Target, a bacterial gamma-glutamylcyclotransferase AIG2-like domain-containing protein: MNLAFYGTLRDRDILHHVVGESLEPYFVETRAVKGWACLRIVDQAYPLLRSDAAAVTTFDLYHETPEDCWRRLVDYEGDEYFPGELSIDGISYTVFLPENDLQPSPEEWSLETFQRRDKTQYLKDLL

Starting minibinder: QSVEEEVREYYDEYLNADDLEAGFKEFRRQLARLVYEKQDKLSAQERAEFFRILREGWQEFRREEARRFGRPSRRFF

Predicted complex (target, then binder):
């Protein structure tokens, strides 16, 4: 299964905790992709993804990830996200997409800001 | 058996669980298993319809859960 991450799972500590193993053997590249906005959600540390022709979102791309990884990711995403599909350069990726009733803020979400402001508390809530 | 029929069977099985929160968790796991098993065997057009069917089943389950208990079924990460 090909996976693309745009949010908190781009943090390697969080990814390793969720999956329980290293996914580095399956890692292909980190890529900026036009046409997508990664936005903060009001009162949440995690983002949503929205189609936006003027925006750019950074994805971490993985190929041929194993099934037990997928099952753990599904449990982590809970009931707010479900699987969807995204095409990047003609390659199909599975992504976690939010429910439509999550309210975006005007602020872009970034991994650096999350790691500086939110990660410590976010990890405590996971553990 | 069609994807719609599989999703309906899982929906009916887990909506009748004694613990509906646990039932929803198992429903999600079965839909995620379908994604892993089937998506690579489908054309681009077939995958679009496949994901639509799964999303609708997921949303229907959440609406019924909320209807029975009068509260949102959301969890945060």
């Amino acid at each position: 299964m090909n996976l693309a991450f745009y949010g908190t799972l781009r943090d390697r500590d969080i990814l390793h905790h969720v999956v329980g193993e290293s996914l580095e053997p399956y890692f292909v590249e980190t890529r900026a992709v036009k046409g997508w906005a990664c936005l903060r959600i009001v009162d949440q540390a995690y983002p949503l993804l929205r189609s936006d022709a003027a925006a750019v979102t950074t994805f971490d791309l993985y190929h041929e990830t194993p099934e037990d990884c997928w099952r753990r990711l599904v449990d982590y995403e809970g009931d707010e996200y479900f699987p969807g599909e995204l095409s990047i350069d003609g390659i199909s990726y599975t992504v976690f997409l939010p429910e439509n009733d999550l309210q975006p803020s005007p602020e872009e979400w970034s991994l650096e800001t999350f790691q500086r402001r939110d990660k410590t508390q976010y990890l405590k809530d996971l553990l | 058996q069609s994807v719609e029929e599989e999703v309906r069977e899982y929906y009916d099985e887990y909506l009748n669980a004694d613990d509906l929160e646990a039932g929803f968790k198992e429903f999600r796991r079965q839909l995620a298993r379908l994604v892993y098993e089937k998506q690579d065997k489908l054309s681009a057009q077939e995958r679009a319809e496949f994901f639509r069917i799964l999303r609708e089943g997921w949303q229907e389950f959440r609406r019924e859960e909320a209807r029975r208990f009068g509260r949102p079924s959301r969890r945060f990460f």

Every structure here is a computed model, and every gain, loss or lack of effect is an estimate rather than a measurement.

## Variant 1: Y36I, Q39R

In the binder's second helix, Tyr36 lies against target Met1, Pro66, Glu67 and Trp70 and hydrogen-bonds to the Glu67 backbone, while Gln39 hydrogen-bonds to target Thr94. What do Y36I and Q39R do?

Prediction: The variant ranks worse than its parent, the starting design. Arg39 gains a salt bridge to target Glu85 and hydrogen bonds to Ser92. Ile36 touches target Glu67, Trp70 and Arg71 but gives up Met1, Pro66 and the backbone bond. Losing the ring may cost more than the new polar contacts repay.

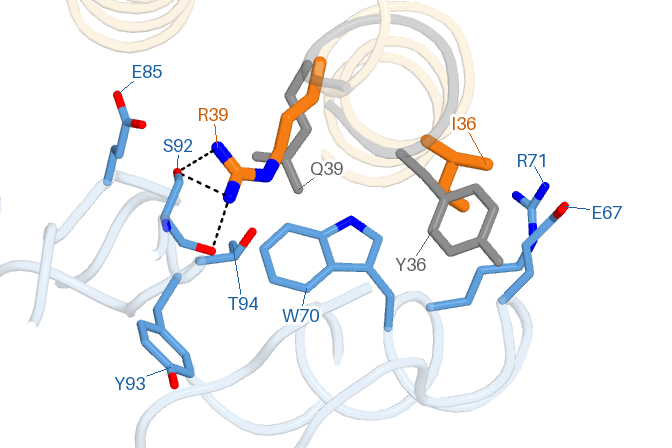
Y36I and Q39R near target Glu67, Trp70, Glu85 and Ser92, with old side chains gray, new ones orange and target residues blue. These views use one predicted model apiece and draw its polar contacts as dashes; the description keeps to bonds found in a majority of the models.

## Variant 2: F24Y, R47N

Binder Phe24, in the second helix, rests on target Asp79. Arg47, in the third, lies along target Glu85 and forms a salt bridge with it. How do F24Y and R47N compare?

Prediction: They are far inferior by the score. Tyr24 keeps the Asp79 contact, but Asn47 only grazes target Glu85 and Ser92. A short, neutral amide cannot replace the salt bridge, which makes R47N the likelier cause.

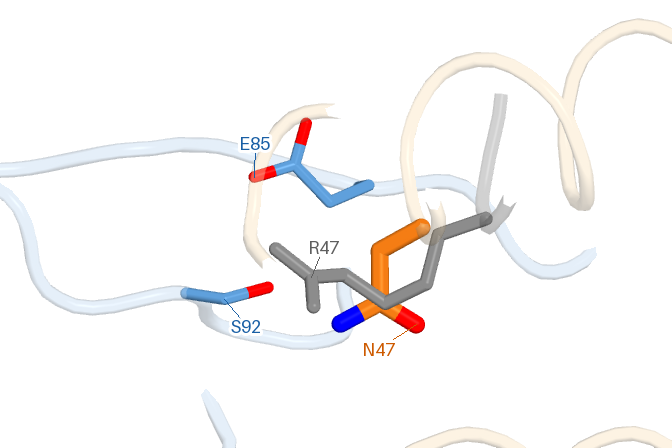
R47N beside target Glu85 and Ser92.

## Variant 3: R47H, F76Y

Binder Arg47 pairs with target Glu85, and Phe76, in the binder's tail loop, just brushes target Tyr46 and Glu80. What follows from R47H and F76Y?

Prediction: This pair ranks worse. His47 hydrogen-bonds to Glu85, and the binder's new Tyr76 settles against Tyr46. However, the salt bridge is gone, and binder Trp58 loses target Asp79 and Tyr81. A largely uncharged histidine is probably a poorer partner for the glutamate.

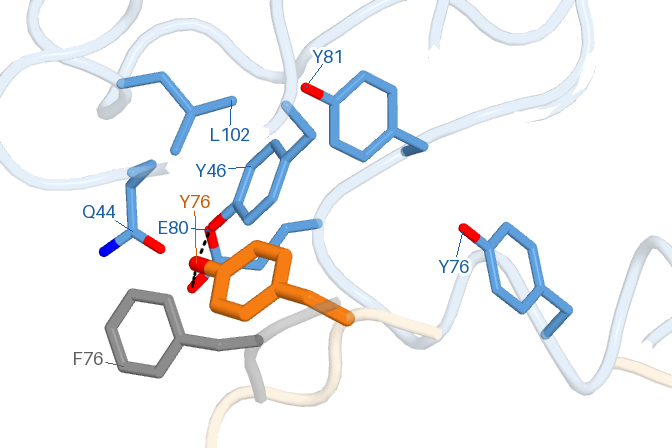
F76Y near target Tyr46, Tyr76 and Glu80.

## Variant 4: F51L, R55M

In the binder's third helix, Phe51 covers the target strand at Pro83, Gly84 and Glu85. Binder Arg55 leans on target Phe82 and hydrogen-bonds to the Pro98 backbone. Can F51L and R55M do these jobs?

Prediction: The variant ranks far worse. Leu51 scarcely reaches the strand, and Met55 keeps Phe82 but cannot donate the hydrogen bond. Glycine leaves the target's backbone exposed, a surface that a flat ring likely covers better than a branched side chain.

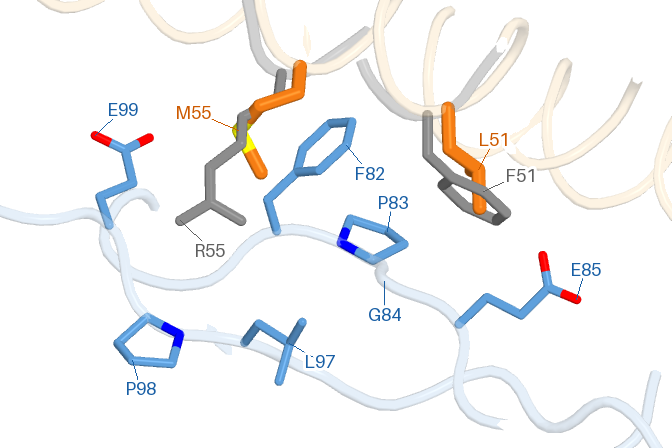
F51L and R55M beside target Phe82, Pro83, Gly84, Glu85 and Pro98.

## Variant 5: R47Q, S73A

Binder Ser73, in the tail, makes only a glancing contact with target Asp79, while Arg47 holds target Glu85. What happens with R47Q and S73A?

Prediction: By the score, the variant is inferior. Gln47 hydrogen-bonds to target Ser92 instead of Glu85, and Ala73 has no lasting contact. Asparagine, histidine and glutamine all forfeit the salt bridge, suggesting that positive charge matters here, although each came with another change.

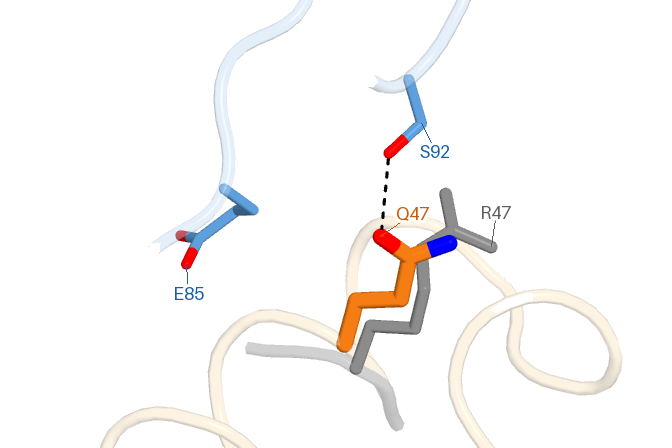
R47Q beside target Glu85 and Ser92.

## Variant 6: Y10L, A32G

Binder Tyr10, in the first helix, makes no regular contact with the target. Ala32, in the second, sits against target Trp70 and Val74, and its backbone hydrogen-bonds to Trp70. Where do Y10L and A32G leave the design?

Prediction: It ranks better and becomes the parent. Gly32 keeps the hydrogen bond but loses the methyl group's packing, and Leu10 stays off the interface. Glycine usually destabilizes a helix, though here it might allow a closer approach to Trp70. The contacts alone do not explain the gain.

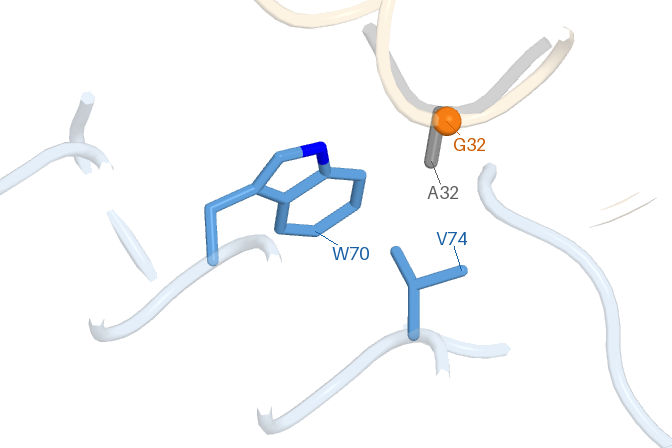
A32G beside target Trp70 and Val74.

## Variant 7: F51I, R75Q

Binder Phe51 spans target Pro83 to Glu85, while Arg75, in the tail, skims target Tyr46, Asp79 and Glu80. What is the effect of F51I and R75Q?

Prediction: The result is far inferior by the score, and the binder cannot be placed reliably on the target. Like leucine, isoleucine is hydrophobic but lacks the flat face that seems to suit this strand. Removing a positive charge near acidic target residues may also contribute.

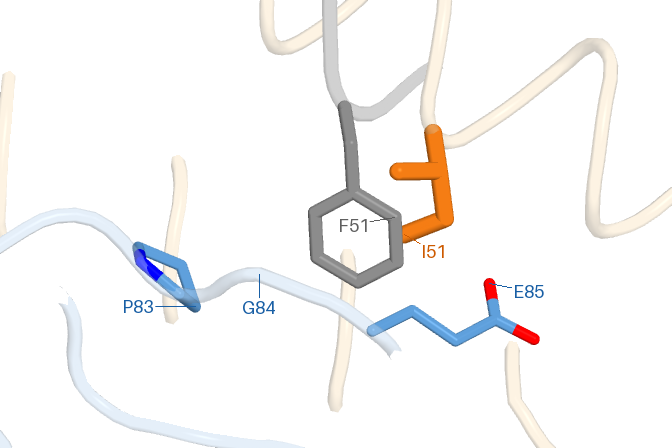
F51I with target Pro83, Gly84 and Glu85.

## Variant 8: Q39E, F51E, F76W

Binder Gln39 bonds to target Thr94, Phe51 lies on the target strand, and Phe76 lightly touches target Tyr46, Tyr76, Asp125 and Leu126. How does the design respond to Q39E, F51E and F76W?

Prediction: It ranks far worse and adopts a different pose. Binder Glu51 now meets target Leu97, while binder Glu39 and Trp76 find no stable partner. Two new negative charges near target Glu85, along with the loss of the Phe51 ring, plausibly disfavor the original arrangement.

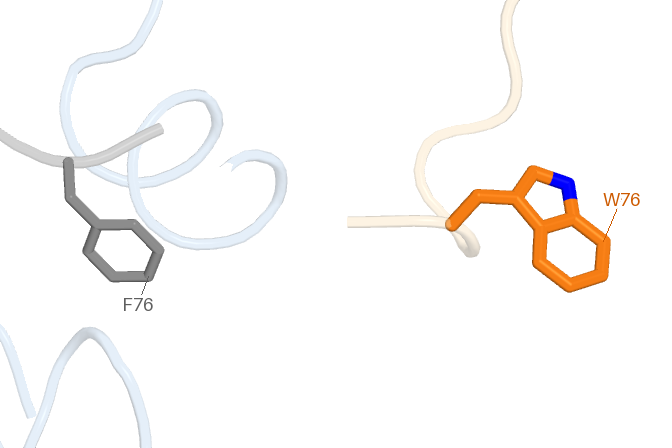
F76W with the parent overlaid on the variant's pose and no target residue near enough to draw.

## Variant 9: Y36S, Q59F, P72N

In this parent, binder Tyr36 contacts target Met1, Glu67 and Trp70. Binder Gln59, in the third helix, grazes target Glu99 and Asn100, and tail residue Pro72 grazes target Asp79. What comes of Y36S, Q59F and P72N?

Prediction: The variant ranks far worse, with no dependable model of the complex. Y36S is the main suspect, since it replaces a well-packed ring with a tiny polar group, whereas the other changes affect marginal contacts.

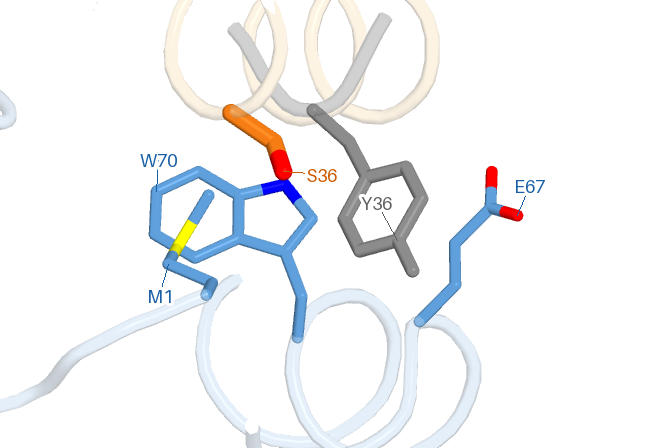
Y36S with target Met1, Glu67 and Trp70.

## Variant 10: R28N, G32F

Binder Arg28, in the second helix, lies against target Gly78 and hydrogen-bonds to its backbone. Binder Gly32 meets target Trp70 through a backbone hydrogen bond. How do R28N and G32F fare?

Prediction: They are inferior by the score. Asn28 bonds to the backbones of target Gly78 and Tyr81, and Phe32 reaches target Trp70, Val74, Phe82, Pro83, Thr94 and Phe96. Yet the backbone bond to Trp70 disappears, as does binder Val35's contact with that ring. The added bulk may wedge the helix away, so more contacts need not mean a better fit.

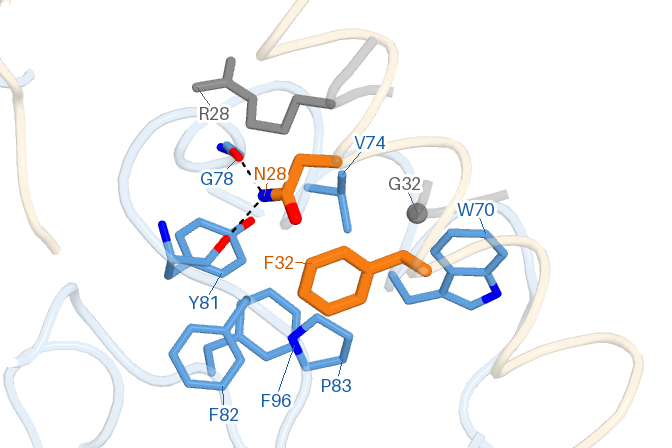
G32F and R28N among target Trp70, Val74, Gly78, Tyr81, Phe82 and Phe96.

## Variant 11: Y36N, F77V

Binder Tyr36 rests on the patch around target Trp70, and Phe77, at the tip of the tail, touches target Glu77. What do Y36N and F77V bring?

Prediction: The pair ranks far worse, and the binder's position becomes uncertain. Asparagine probably leaves target Met1 and Trp70 uncovered, as serine would, though losing the tail's ring could add to the effect.

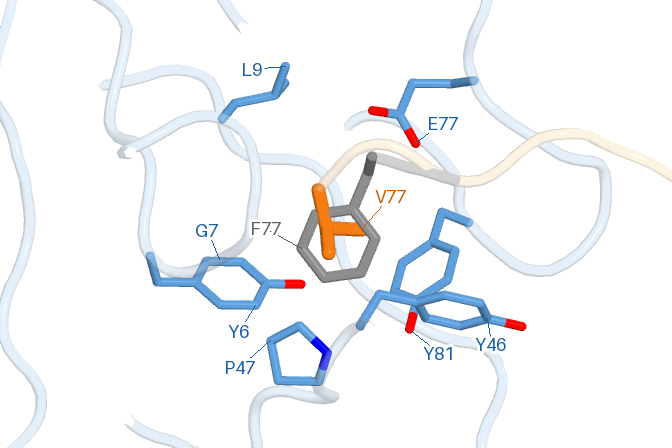
F77V near target Tyr46, Pro47, Glu77 and Tyr81.

## Variant 12: Y36K, R71G

Binder Tyr36 contacts target Glu67 as well as Met1 and Trp70. In the tail, binder Arg71 forms a salt bridge with target Asp101. What happens with Y36K and R71G?

Prediction: This variant is far inferior by the score and yields no trustworthy pose. Lysine could in principle pair with Glu67, but the patch seems to need broad nonpolar cover more than charge. Gly71 also cannot form the tail's salt bridge.

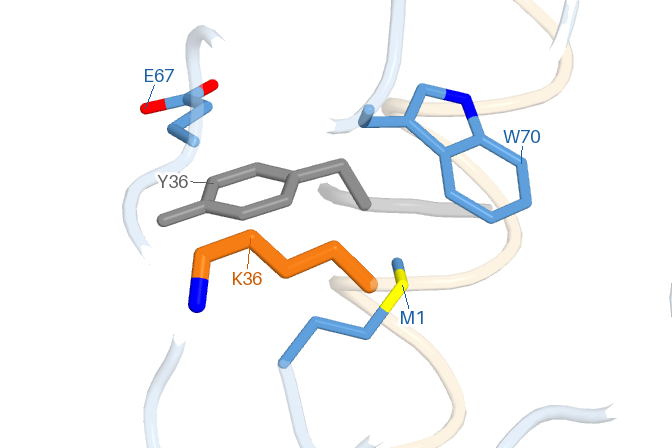
Y36K with target Met1, Glu67 and Trp70.

## Variant 13: N16S, Y36W, F69M

Binder Asn16, in the first helix, and Phe69, in the third, have no persistent target contacts. Tyr36 lies on target Met1, Glu67 and Trp70. How do N16S, Y36W and F69M compare?

Prediction: The variant is superior by the score and takes over as parent. Binder Trp36 keeps those partners and adds target Pro66, while Ser16 and Met69 remain off the interface. Elsewhere, binder Trp58 gains target Glu80, although Val35 and Phe77 lose target Pro83 and Glu77, respectively. The larger ring is a plausible cause, consistent with the nonaromatic replacements, but it is not tested alone.

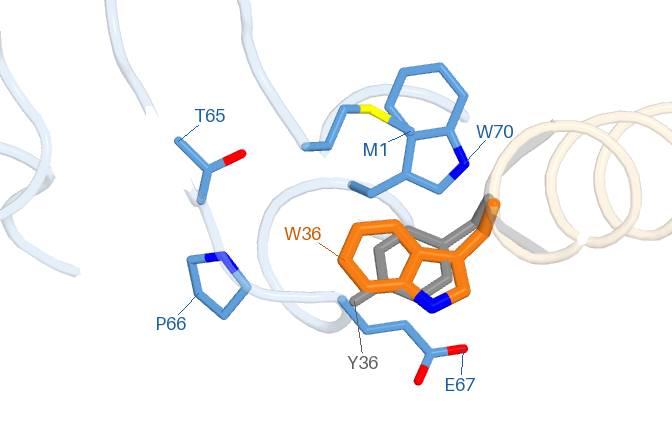
Y36W beside target Met1, Pro66, Glu67 and Trp70.

## Variant 14: R29K, F77Y

Binder Arg29, in the second helix, forms a salt bridge with target Asp75, and Phe77 now rests on target Tyr46. What do the conservative changes R29K and F77Y do?

Prediction: Together they rank worse. Lys29 hardly reaches Asp75, and Tyr77 leaves Tyr46 and merely brushes target Asp43. A new salt bridge from binder Arg62 to target Asp79 does not compensate. Arginine's reach and forked tip may matter as much as its charge.

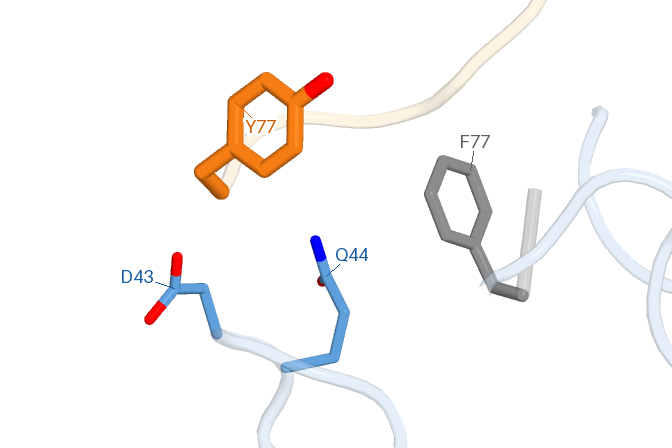
F77Y near target Asp43 and Gln44, with the parent overlaid on the variant's pose.

## Variant 15: Q39L, F76Y

In the current parent, binder Gln39 touches target Met1, and Phe76 touches target Glu99. What follows from Q39L and F76Y?

Prediction: The score marks this variant as inferior. Leu39 keeps Met1, and binder Tyr76 moves to target Tyr46. Meanwhile, binder Arg28 loses a salt bridge to target Asp79, and Trp58 loses target Glu80. These indirect losses may account for the drop.

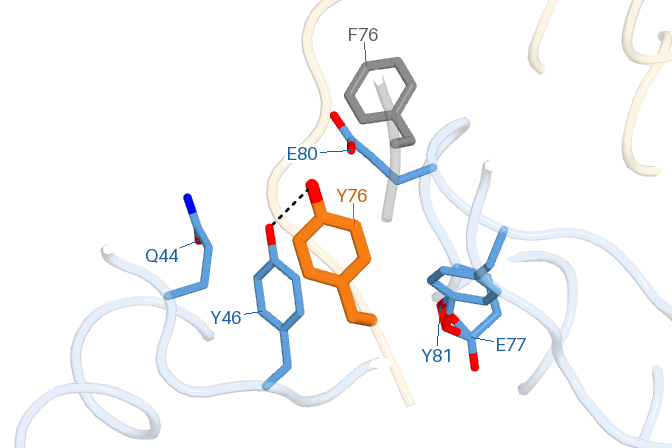
F76Y near target Tyr46, Glu77, Glu80 and Tyr81, with the parent overlaid on the variant's pose.

## Variant 16: V35Y, R75K

Binder Val35, in the second helix, nestles against target Trp70, while Arg75 has no consistent partner in this parent. Where do V35Y and R75K lead?

Prediction: The design ranks far worse, and no convincing arrangement of the complex emerges. Tyrosine may be too large for the space beside Trp70, but without a reliable structure that remains conjecture.

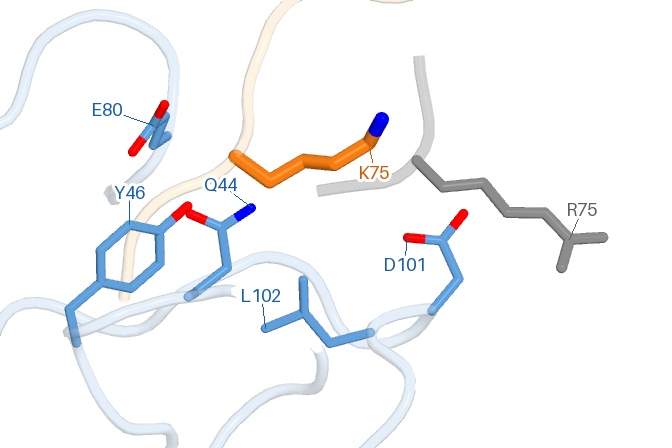
R75K near target Tyr46, Glu80 and Asp101, with the variant overlaid on the parent's pose.

## Variant 17: Q45E, E65F

Gln45 and Glu65 both lie in the binder's third helix, and neither keeps contact with the target. What is the effect of Q45E and E65F?

Prediction: The variant ranks better, and both changes are kept. Neither new residue engages the target. Binder Phe77 gains target Leu126, Arg28 trades its salt bridge with target Asp79 for packing, and Arg62 loses a salt bridge to target Glu99. These shifts do not clearly explain the gain.

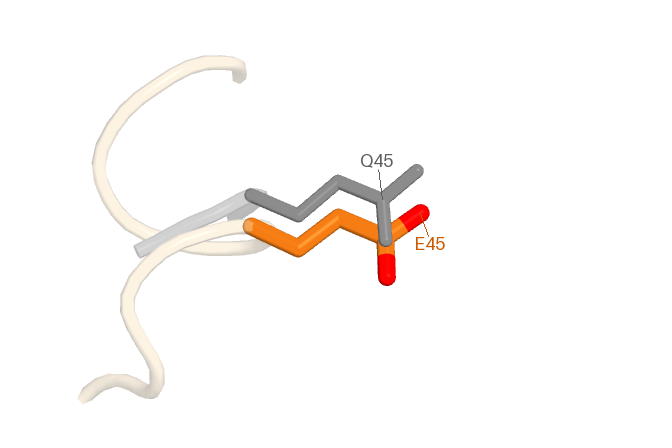
Q45E, with no target residue near enough to draw.

## The resulting design

Variant 17 is the best overall. It carries Y10L, N16S, A32G, Y36W, Q45E, E65F and F69M, ranks far better than the start, and has a confidently predicted interface.

Final sequence: QSVEEEVRELYDEYLSADDLEAGFKEFRRQLGRLVWEKQDKLSAEERAEFFRILREGWQEFRREFARRMGRPSRRFF

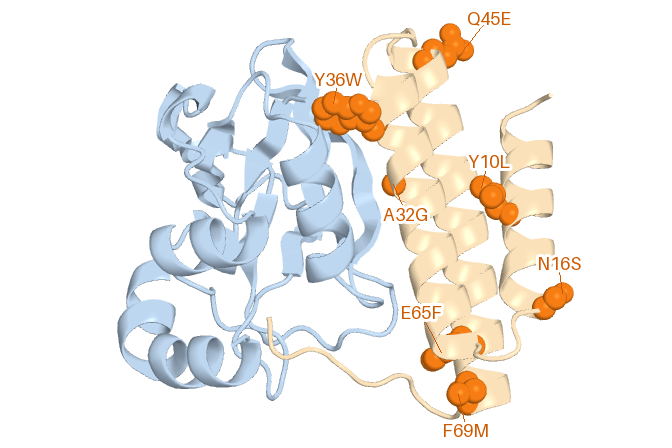
The whole final complex, with the target pale blue, the binder pale orange and side chains that differ from the start as orange spheres.

## What this target wants from a binder

The predictions favor two aromatic anchors, though no change is tested alone. Binder position 36 suits a large ring, preferably tryptophan, over target Met1, Pro66, Glu67 and Trp70. Position 51 suits phenylalanine across target Pro83 to Glu85. Variants with aliphatic, polar or charged replacements at either site all rank worse. Beside target Trp70, the models prefer compact binder residues, Gly32 and Val35, to bulky rings.

Around these anchors, the predictions favor arginine at binder positions 29 and 47, facing target Asp75 and Glu85, and at 55, bonding to the target's Pro98 backbone. Binder Phe24, Arg28, Trp58 and Arg62 cover the target's Gly78 to Phe82 stretch, although Trp58 and Arg62 are never varied. The tail's contacts shift between models and offer less guidance.

For predicted binding, avoid shortening or neutralizing those arginines, adding negative charge near target Glu85, crowding target Trp70, or giving up either anchoring ring.